# Mutating a minibinder against a MerR family regulator

The surface this binder covers is a largely helical face of a MerR family transcriptional regulator from Eubacteriales, where aromatic and aliphatic side chains lie beside acidic residues and loops. The binder is a 65-residue miniprotein with three helices.

Target sequence: MMEGESMGYTIGQTAEKVGLSTYTLRYYEKEGLIPIIHRNASGIRMYNDDDLFWIDFVRCLKDTGMSLAGIREIISLSMKGQSRFNSTRKKEILLEHRKQVMQHIEELQKSLEKIDNKIRHLEKEMV

Starting binder: MATIRERFRALYERYRRKRGLSSEEFSNPLAFLMLFGGDLDPEERREYDELMRELRARMEAGRRR

Predicted complex (target, then binder):
């Protein structure tokens, strides 16, 4: 029950507050990760505090490297309520995601080794 | 009057303290609870589901026809 919050944020203000680009915010809306944002009488998107909280939530999931499809499915399963099937499917999504994160860690470690080797090579040239 | 954001934070803090977990891993309590929702006990799950339903309803109510 609220006569909506009279405060709203523009897409630029929202982007700054959640640490995203305006392009990313439009993309999230287009892909259905956030609801269609309210527009004022001038047709300008106006975000409220609940929108910002939801956007930050989606950003956090993306920051863990989770795919768009995985995020959508986890959201959908969570909206269906509790069940053993939903919990099992969420676990499968998380295990797939964990594998992706482990692969990224390995790639970064290899990159660090290459950097270290280059540094050692340059140090030899200075001696 | 607690905002829905504050209520999710409170649920997360209770969840974390009950299990002795550090808070350092996640900045957003909803993201953490959503990802580990299979680990909630029945009371926590009920509270989480209520908050999610309320959040969705508020976001939908913000639209104009």
């Amino acid at each position: 029950m609220m006569e909506g919050e009279s405060m709203g944020y523009t897409i630029g203000q929202t982007a700054e507050k959640v640490g995203l680009s305006t392009y990313t915010l439009r993309y999230y809306e287009k892909e259905g990760l956030i609801p269609i944002i309210h527009r004022n009488a001038s047709g300008i998107r106006m975000y409220n505090d609940d929108d910002l909280f939801w956007i930050d939530f989606v950003r956090c999931l993306k920051d863990t490297g989770m795919s768009l499809a995985g995020i959508r499915e986890i959201i959908s399963l969570s909206m269906k309520g509790q069940s053993r099937f939903n919990s099992t499917r969420k676990k499968e999504i998380l295990l797939e995601h964990r594998k992706q994160v482990m692969q990224h860690i390995e790639e970064l470690q290899k990159s660090l080794e290459k950097i270290d080797n280059k540094i050692r090579h340059l140090e030899k040239e200075m001696v | 009057m607690a905002t829905i954001r504050e209520r999710f934070r409170a649920l997360y803090e209770r969840y974390r303290r009950k299990r002795g977990l550090s808070s350092e891993e996640f900045s957003n309590p909803l993201a953490f609870l959503m990802l580990f929702g299979g680990d909630l006990d029945p009371e926590e799950r009920r509270e989480y589901d209520e908050l999610m339903r309320e959040l969705r309803a508020r976001m939908e109510a913000g639209r104009r026809r």

All structures, and all judgments of whether binding rises, falls or holds, are computed rather than measured. Each variant is made from the best binder so far, the parent sequence, and compared with it.

## 1. I4L+G38D+G62R

Binder residues Ile4, Gly38 and Gly62 only graze target Asp50, Ser87 and His38, respectively. The variant looks, by prediction, neither better nor worse than the parent sequence, which stays.

Arg62 meets target Pro35 and forms a salt bridge with Asp51, while Leu4 remains peripheral and Asp38 finds no steady partner. A new charge pair does not guarantee a net gain.

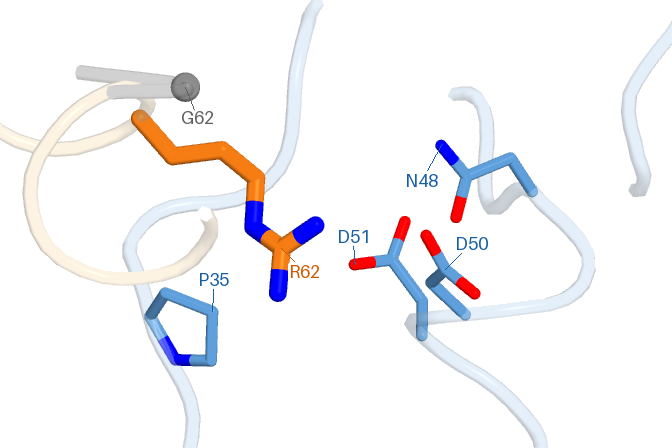
G62R near target Pro35, Asn48, Asp50 and Asp51, with the old binder laid onto the new pose (old side chain gray, new orange, target blue). Only one of the repeated predictions is pictured each time, with dashes for its possible hydrogen bonds; the text counts only contacts that most of the models share.

## 2. I4V+A31L+L55W

Binder Ile4 is marginal, Ala31 rests against target Phe57, and Leu55 lies across target Asp50, Phe53 and Trp54. Carrying these mutations, the binder forms a weaker predicted interaction, so they are dropped.

The variant cannot be placed reliably. Enlarging two side chains against the target's aromatic rings may crowd the interface.

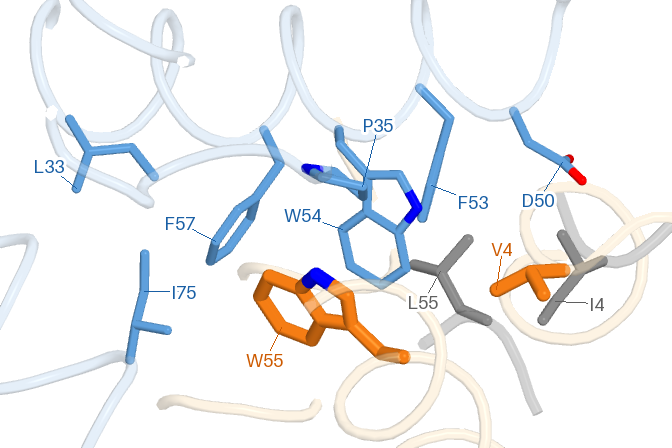
L55W and I4V with target Asp50, Phe53, Trp54 and Phe57.

## 3. A31D

This mutation alone replaces binder Ala31, whose methyl group meets target Phe57. Introducing it sharply decreases predicted affinity, and alanine stays.

No trustworthy pose emerges. Aspartate is larger and charged, and it probably gives up water at this nonpolar site without finding a partner.

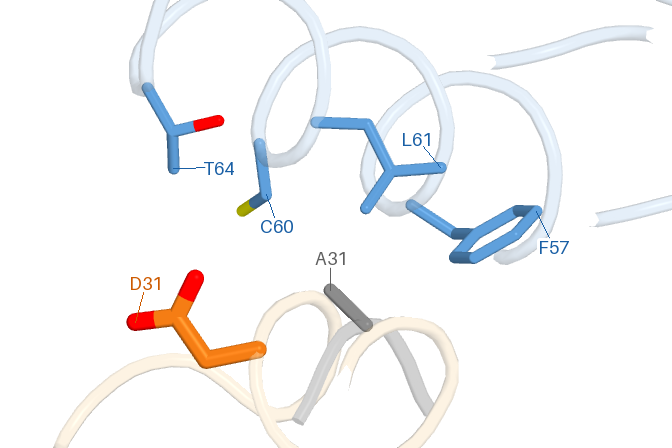
A31D laid onto the earlier design's pose, near target Phe57, Cys60, Leu61 and Thr64.

## 4. L30Y+L35V

In the binder's second helix, Leu30 touches target Phe53, Trp54 and Phe57, while Leu35 reaches target Leu61 and Leu94. Together the mutations greatly weaken modelled affinity and are discarded.

The binding mode becomes uncertain. Tyrosine may be too bulky among the rings, or valine too short to reach the target's leucines.

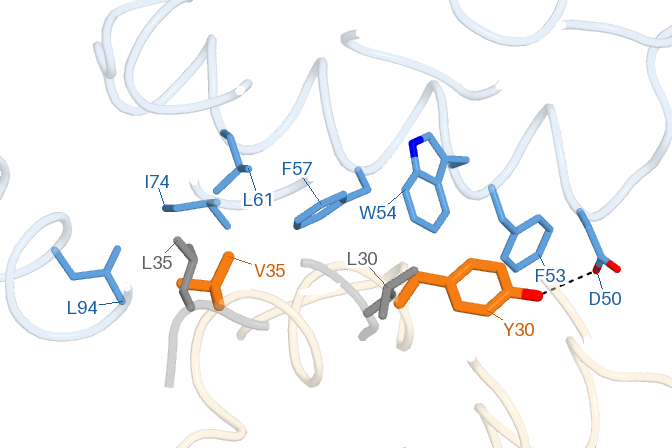
L30Y and L35V with target Phe53, Trp54, Phe57, Leu61 and Leu94.

## 5. N28Y+L30P+M34F

Binder Asn28 hydrogen-bonds to target Asp56, Leu30 sits among the aromatic rings, and Met34 contacts target Phe57, Ile74 and Ser78. The combination is expected to weaken the complex severely and is not kept.

There is no dependable structure to inspect. A lost hydrogen bond, proline's poorer reach and phenylalanine's rigid bulk are all plausible causes.

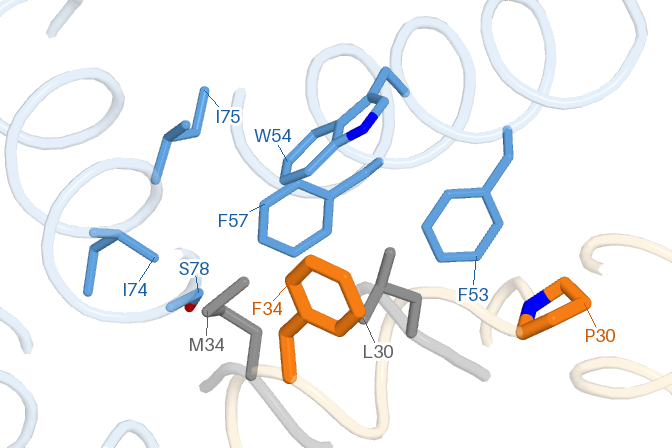
M34F and L30P with target Phe53, Trp54, Phe57, Ile74 and Ser78.

## 6. L30W+G62L

Binder Leu30 faces the same rings, and Gly62 lies at the rim near target His38. The variant looks like a far worse binder in the prediction, so the parent sequence stands.

Its placement is unresolved. Position 62 has already accommodated arginine, making an oversized Trp30 the likelier, though unproven, cause.

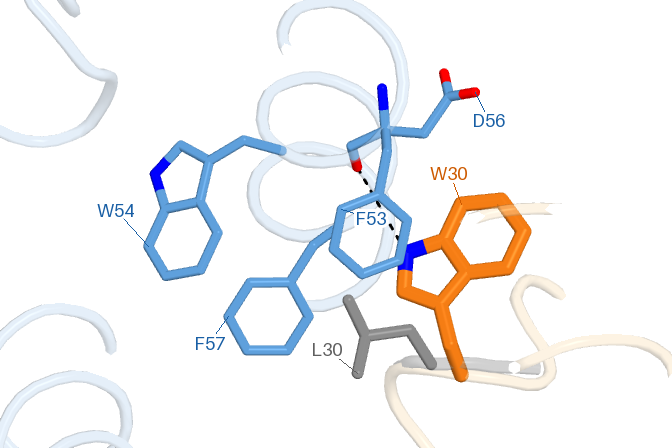
L30W with target Phe53, Trp54, Asp56 and Phe57.

## 7. R58N

Arg58, in the binder's third helix, forms a salt bridge with target Asp50. Carrying R58N, the binder makes a stronger predicted interaction and becomes the parent sequence.

Asn58 hydrogen-bonds to target Asp50 and makes a backbone hydrogen bond with target Asn48, while binder Met59 gains contact with target Asp50 and Asp51. The shorter side chain may let the helix settle closer, outweighing the lost charge pair.

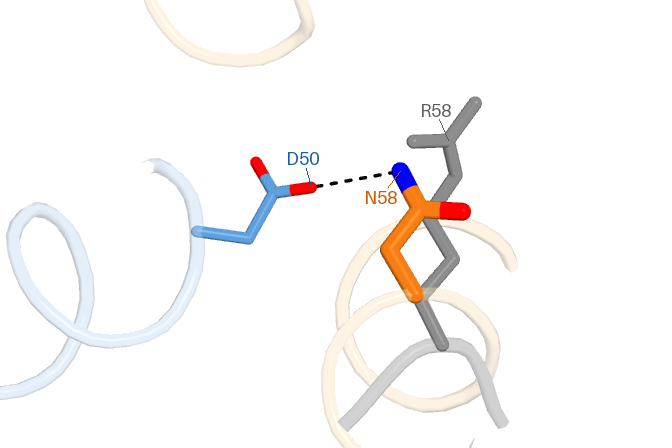
R58N beside target Asp50.

## 8. L30P+A31L

Binder Leu30 contacts the aromatic cluster, and Ala31 now touches target Cys60 as well as Phe57. Introducing the pair lowers computed affinity steeply, and neither is retained.

No convincing complex forms in the model. Both mutations have appeared in other losing combinations, suggesting a tight fit here without separating their effects.

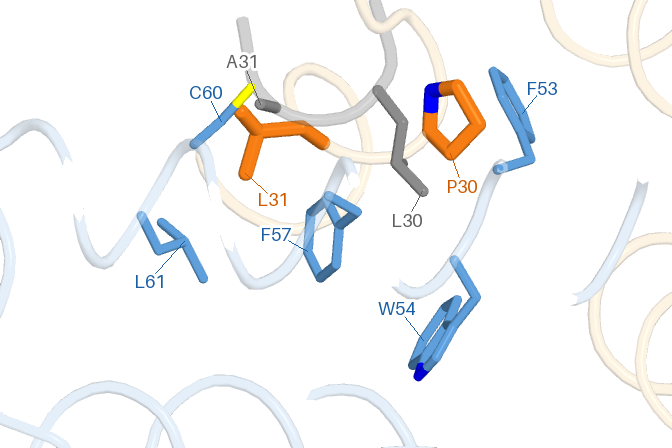
L30P and A31L with target Phe53, Trp54, Phe57, Cys60 and Leu61.

## 9. L35Q+G62K

Binder Leu35 leans on target Leu61, and Gly62 brushes target His38 and Asn48. These mutations greatly weaken predicted affinity and are set aside.

The pose is again unreliable. Lysine resembles the arginine tolerated earlier, so suspicion falls on placing glutamine's polar amide against a hydrophobic surface.

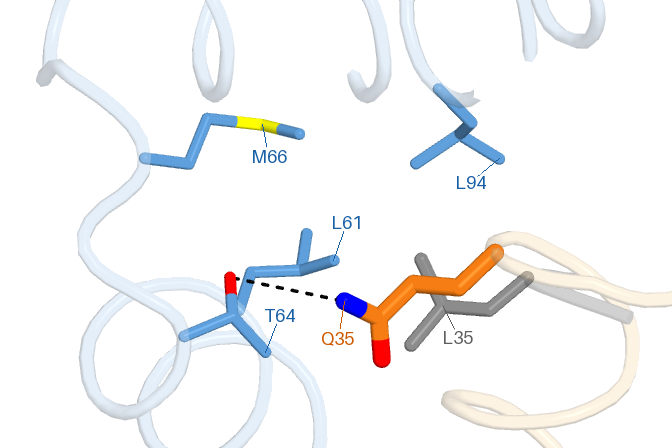
L35Q with target Leu61, Thr64, Met66 and Leu94.

## 10. M34A+L40M

Binder Met34 touches target Phe57 and Ile74, whereas Leu40, in a loop, has no lasting target contact. The pair is expected to strengthen the complex and joins the parent sequence.

Ala34 still meets target Phe57 and makes a backbone hydrogen bond with Lys90, and Met40 reaches target Gln82. Binder Leu35 picks up target Ile74, and binder Phe26 gains target Cys60 and Thr64, although contacts at the binder's tail loosen. Less bulk at position 34 may let neighbors seat better, but either mutation could be responsible.

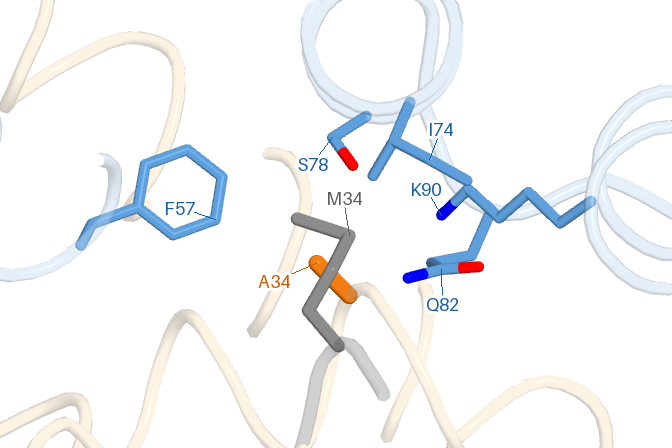
M34A with target Phe57, Ile74, Ser78, Gln82 and Lys90.

## 11. R56L

Binder Arg56 lies against target Met79. The R56L variant looks about equal to the parent sequence in predicted binding and is not adopted.

Leu56 keeps that contact and adds target Trp54, while binder Phe26 loses target Thr64. Leucine probably supplies much the same nonpolar surface as arginine's aliphatic stem.

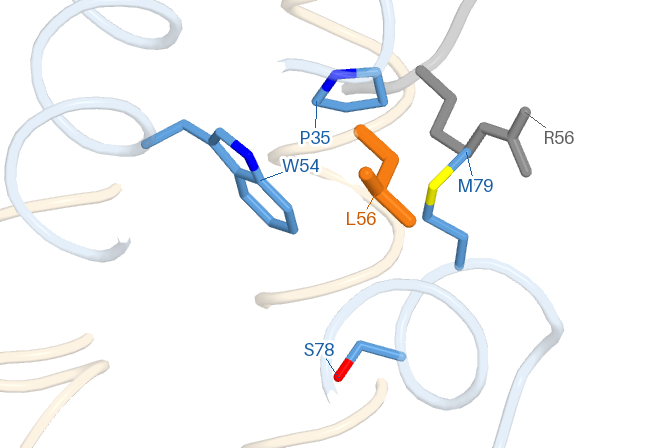
R56L with target Pro35, Trp54, Ser78 and Met79.

## 12. R56L+M59F+G62R

Binder Arg56 touches target Met79, Met59 spans target Pro35, Asp50 and Trp54, and Gly62 skims target His38 and Asn48. With all three mutations, the modelled interaction is stronger, giving a new parent sequence.

Leu56 holds target Met79, and Phe59 keeps methionine's partners and adds target Asp51. Arg62 lies along target His38 and Asn48, hydrogen-bonds to the Met46 backbone and forms a salt bridge with Asp51. Since R56L alone was neutral, the gain likely involves the broad ring, the arginine's polar bonds or both.

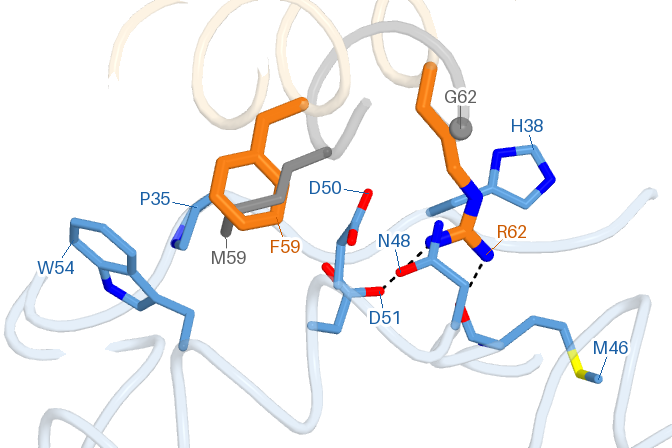
M59F and G62R with target Pro35, His38, Met46, Asn48, Asp50, Asp51 and Trp54.

## 13. I4N+F8M+N28M

Binder Ile4 grazes target Asp50, Phe8 contacts target Phe53, and Asn28 hydrogen-bonds to target Asp56 and the Phe53 backbone. Introducing these mutations decreases predicted affinity, so they are left behind.

The binder shifts. Asn4 stays marginal and Met8 still meets target Phe53, but Met28 only brushes target Cys60. The first helix gains contacts with target Asp49, while binder Leu30 loses target Trp54. Methionine cannot replace asparagine's hydrogen bonds, which may have held the second helix in place.

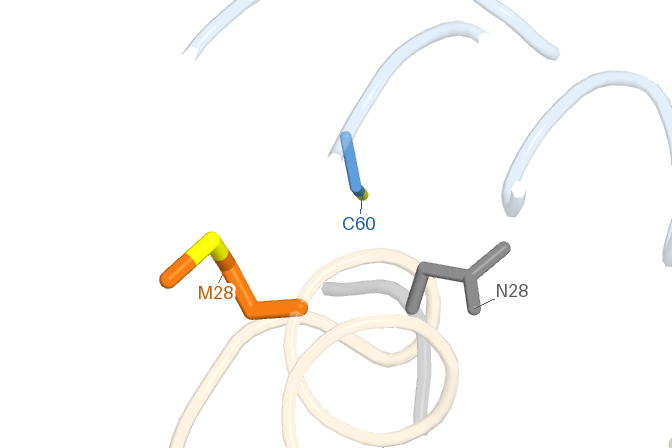
N28M near target Cys60, with the old binder laid onto the new pose.

## 14. R9E+L33I+R65Q

Binder Arg9 and Leu33 have no persistent target contacts, and Arg65 just reaches target His38. The mutations improve computed affinity and are carried forward.

Glu9 remains uninvolved, Ile33 lightly touches target Gln82 and Lys90, and Gln65 stays marginal. Binder Tyr48 now meets target Gly81 and hydrogen-bonds to the Ser78 backbone. The mutated residues' own contacts do not explain the gain, which may be indirect.

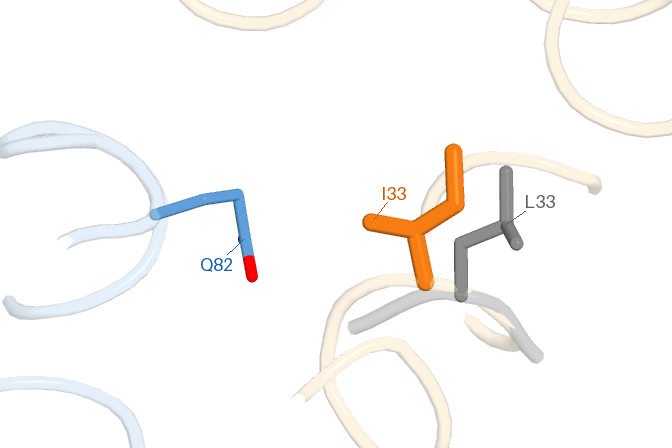
L33I near target Gln82.

## 15. L21I+G38D

Both positions lie in binder loops, with Leu21 making no regular target contact and Gly38 grazing target Ser87. The pair is expected to leave the complex about as strong, and the parent sequence remains.

Ile21 is still unengaged and Asp38 merely skims the same serine, consistent with little change.

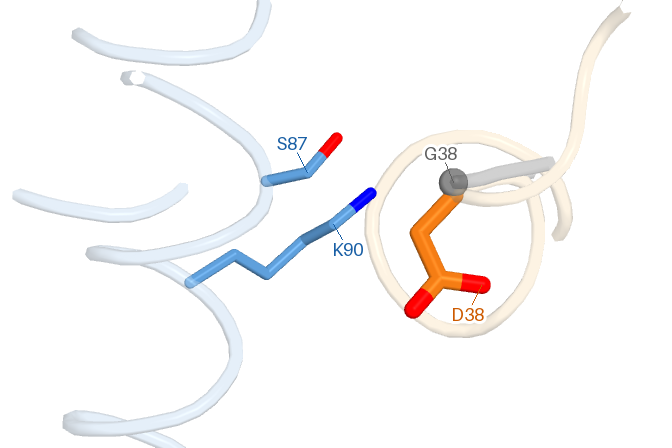
G38D near target Ser87 and Lys90.

## 16. E24S+G38D+R63I

Binder Glu24 lacks a steady partner, Gly38 borders target Ser87, and Arg63 rests on target Ile36. The variant looks neither better nor worse in predicted binding and is not kept.

Asp38 now contacts target Phe85 and forms a salt bridge with Lys90, while Ser24 stays unengaged and Ile63 loosens against target Ile36. Binder Arg62 trades its hold on target Met46 and Asn48 for a hydrogen bond to the Ile36 backbone. Gains and losses may cancel.

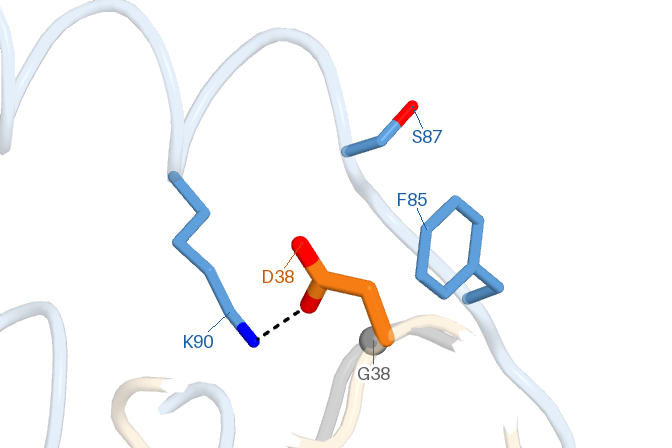
G38D with target Phe85, Ser87 and Lys90.

## What this target wants from a binder

The best design is variant 14, carrying R9E+L33I+M34A+L40M+R56L+R58N+M59F+G62R+R65Q. It is predicted to bind far better than the start, with a confidently modelled interface.

Final binder: MATIRERFEALYERYRRKRGLSSEEFSNPLAFIALFGGDMDPEERREYDELMRELLANFEARRRQ

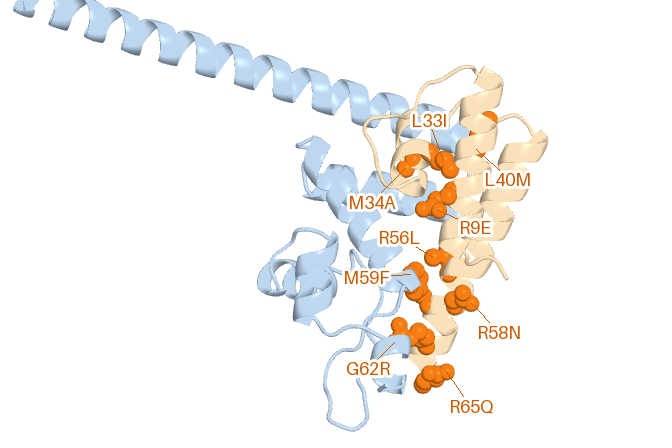
The whole final complex, target pale blue and binder pale orange, with side chains that differ from the start as orange spheres.

The predictions favor a closely fitted nonpolar core over target Phe53, Trp54, Phe57 and Leu61. The binder supplies leucines at positions 30, 35 and 55 and alanines at 31 and 34, flanked by Phe8 and by Met52 and Leu56 against target Met79.

Around that core they favor well-placed polar groups: binder Asn28 for target Asp56 and the Phe53 backbone, the short Asn58 for target Asp50, and Arg62 for target Asp51, alongside Phe59 over target Pro35 and Trp54. Binder Arg45, Tyr48 and Asp49 add hydrogen bonds to the target backbone at Ser78 and Gln82.

The predictions argue most directly against aspartate at binder position 31. Evidence from combined mutations also discourages aromatics or proline at 30, extra bulk at 31, 34 or 55, shorter or polar residues at 35, and removing the amide at 28. Extra salt bridges at the rim do not reliably raise predicted affinity.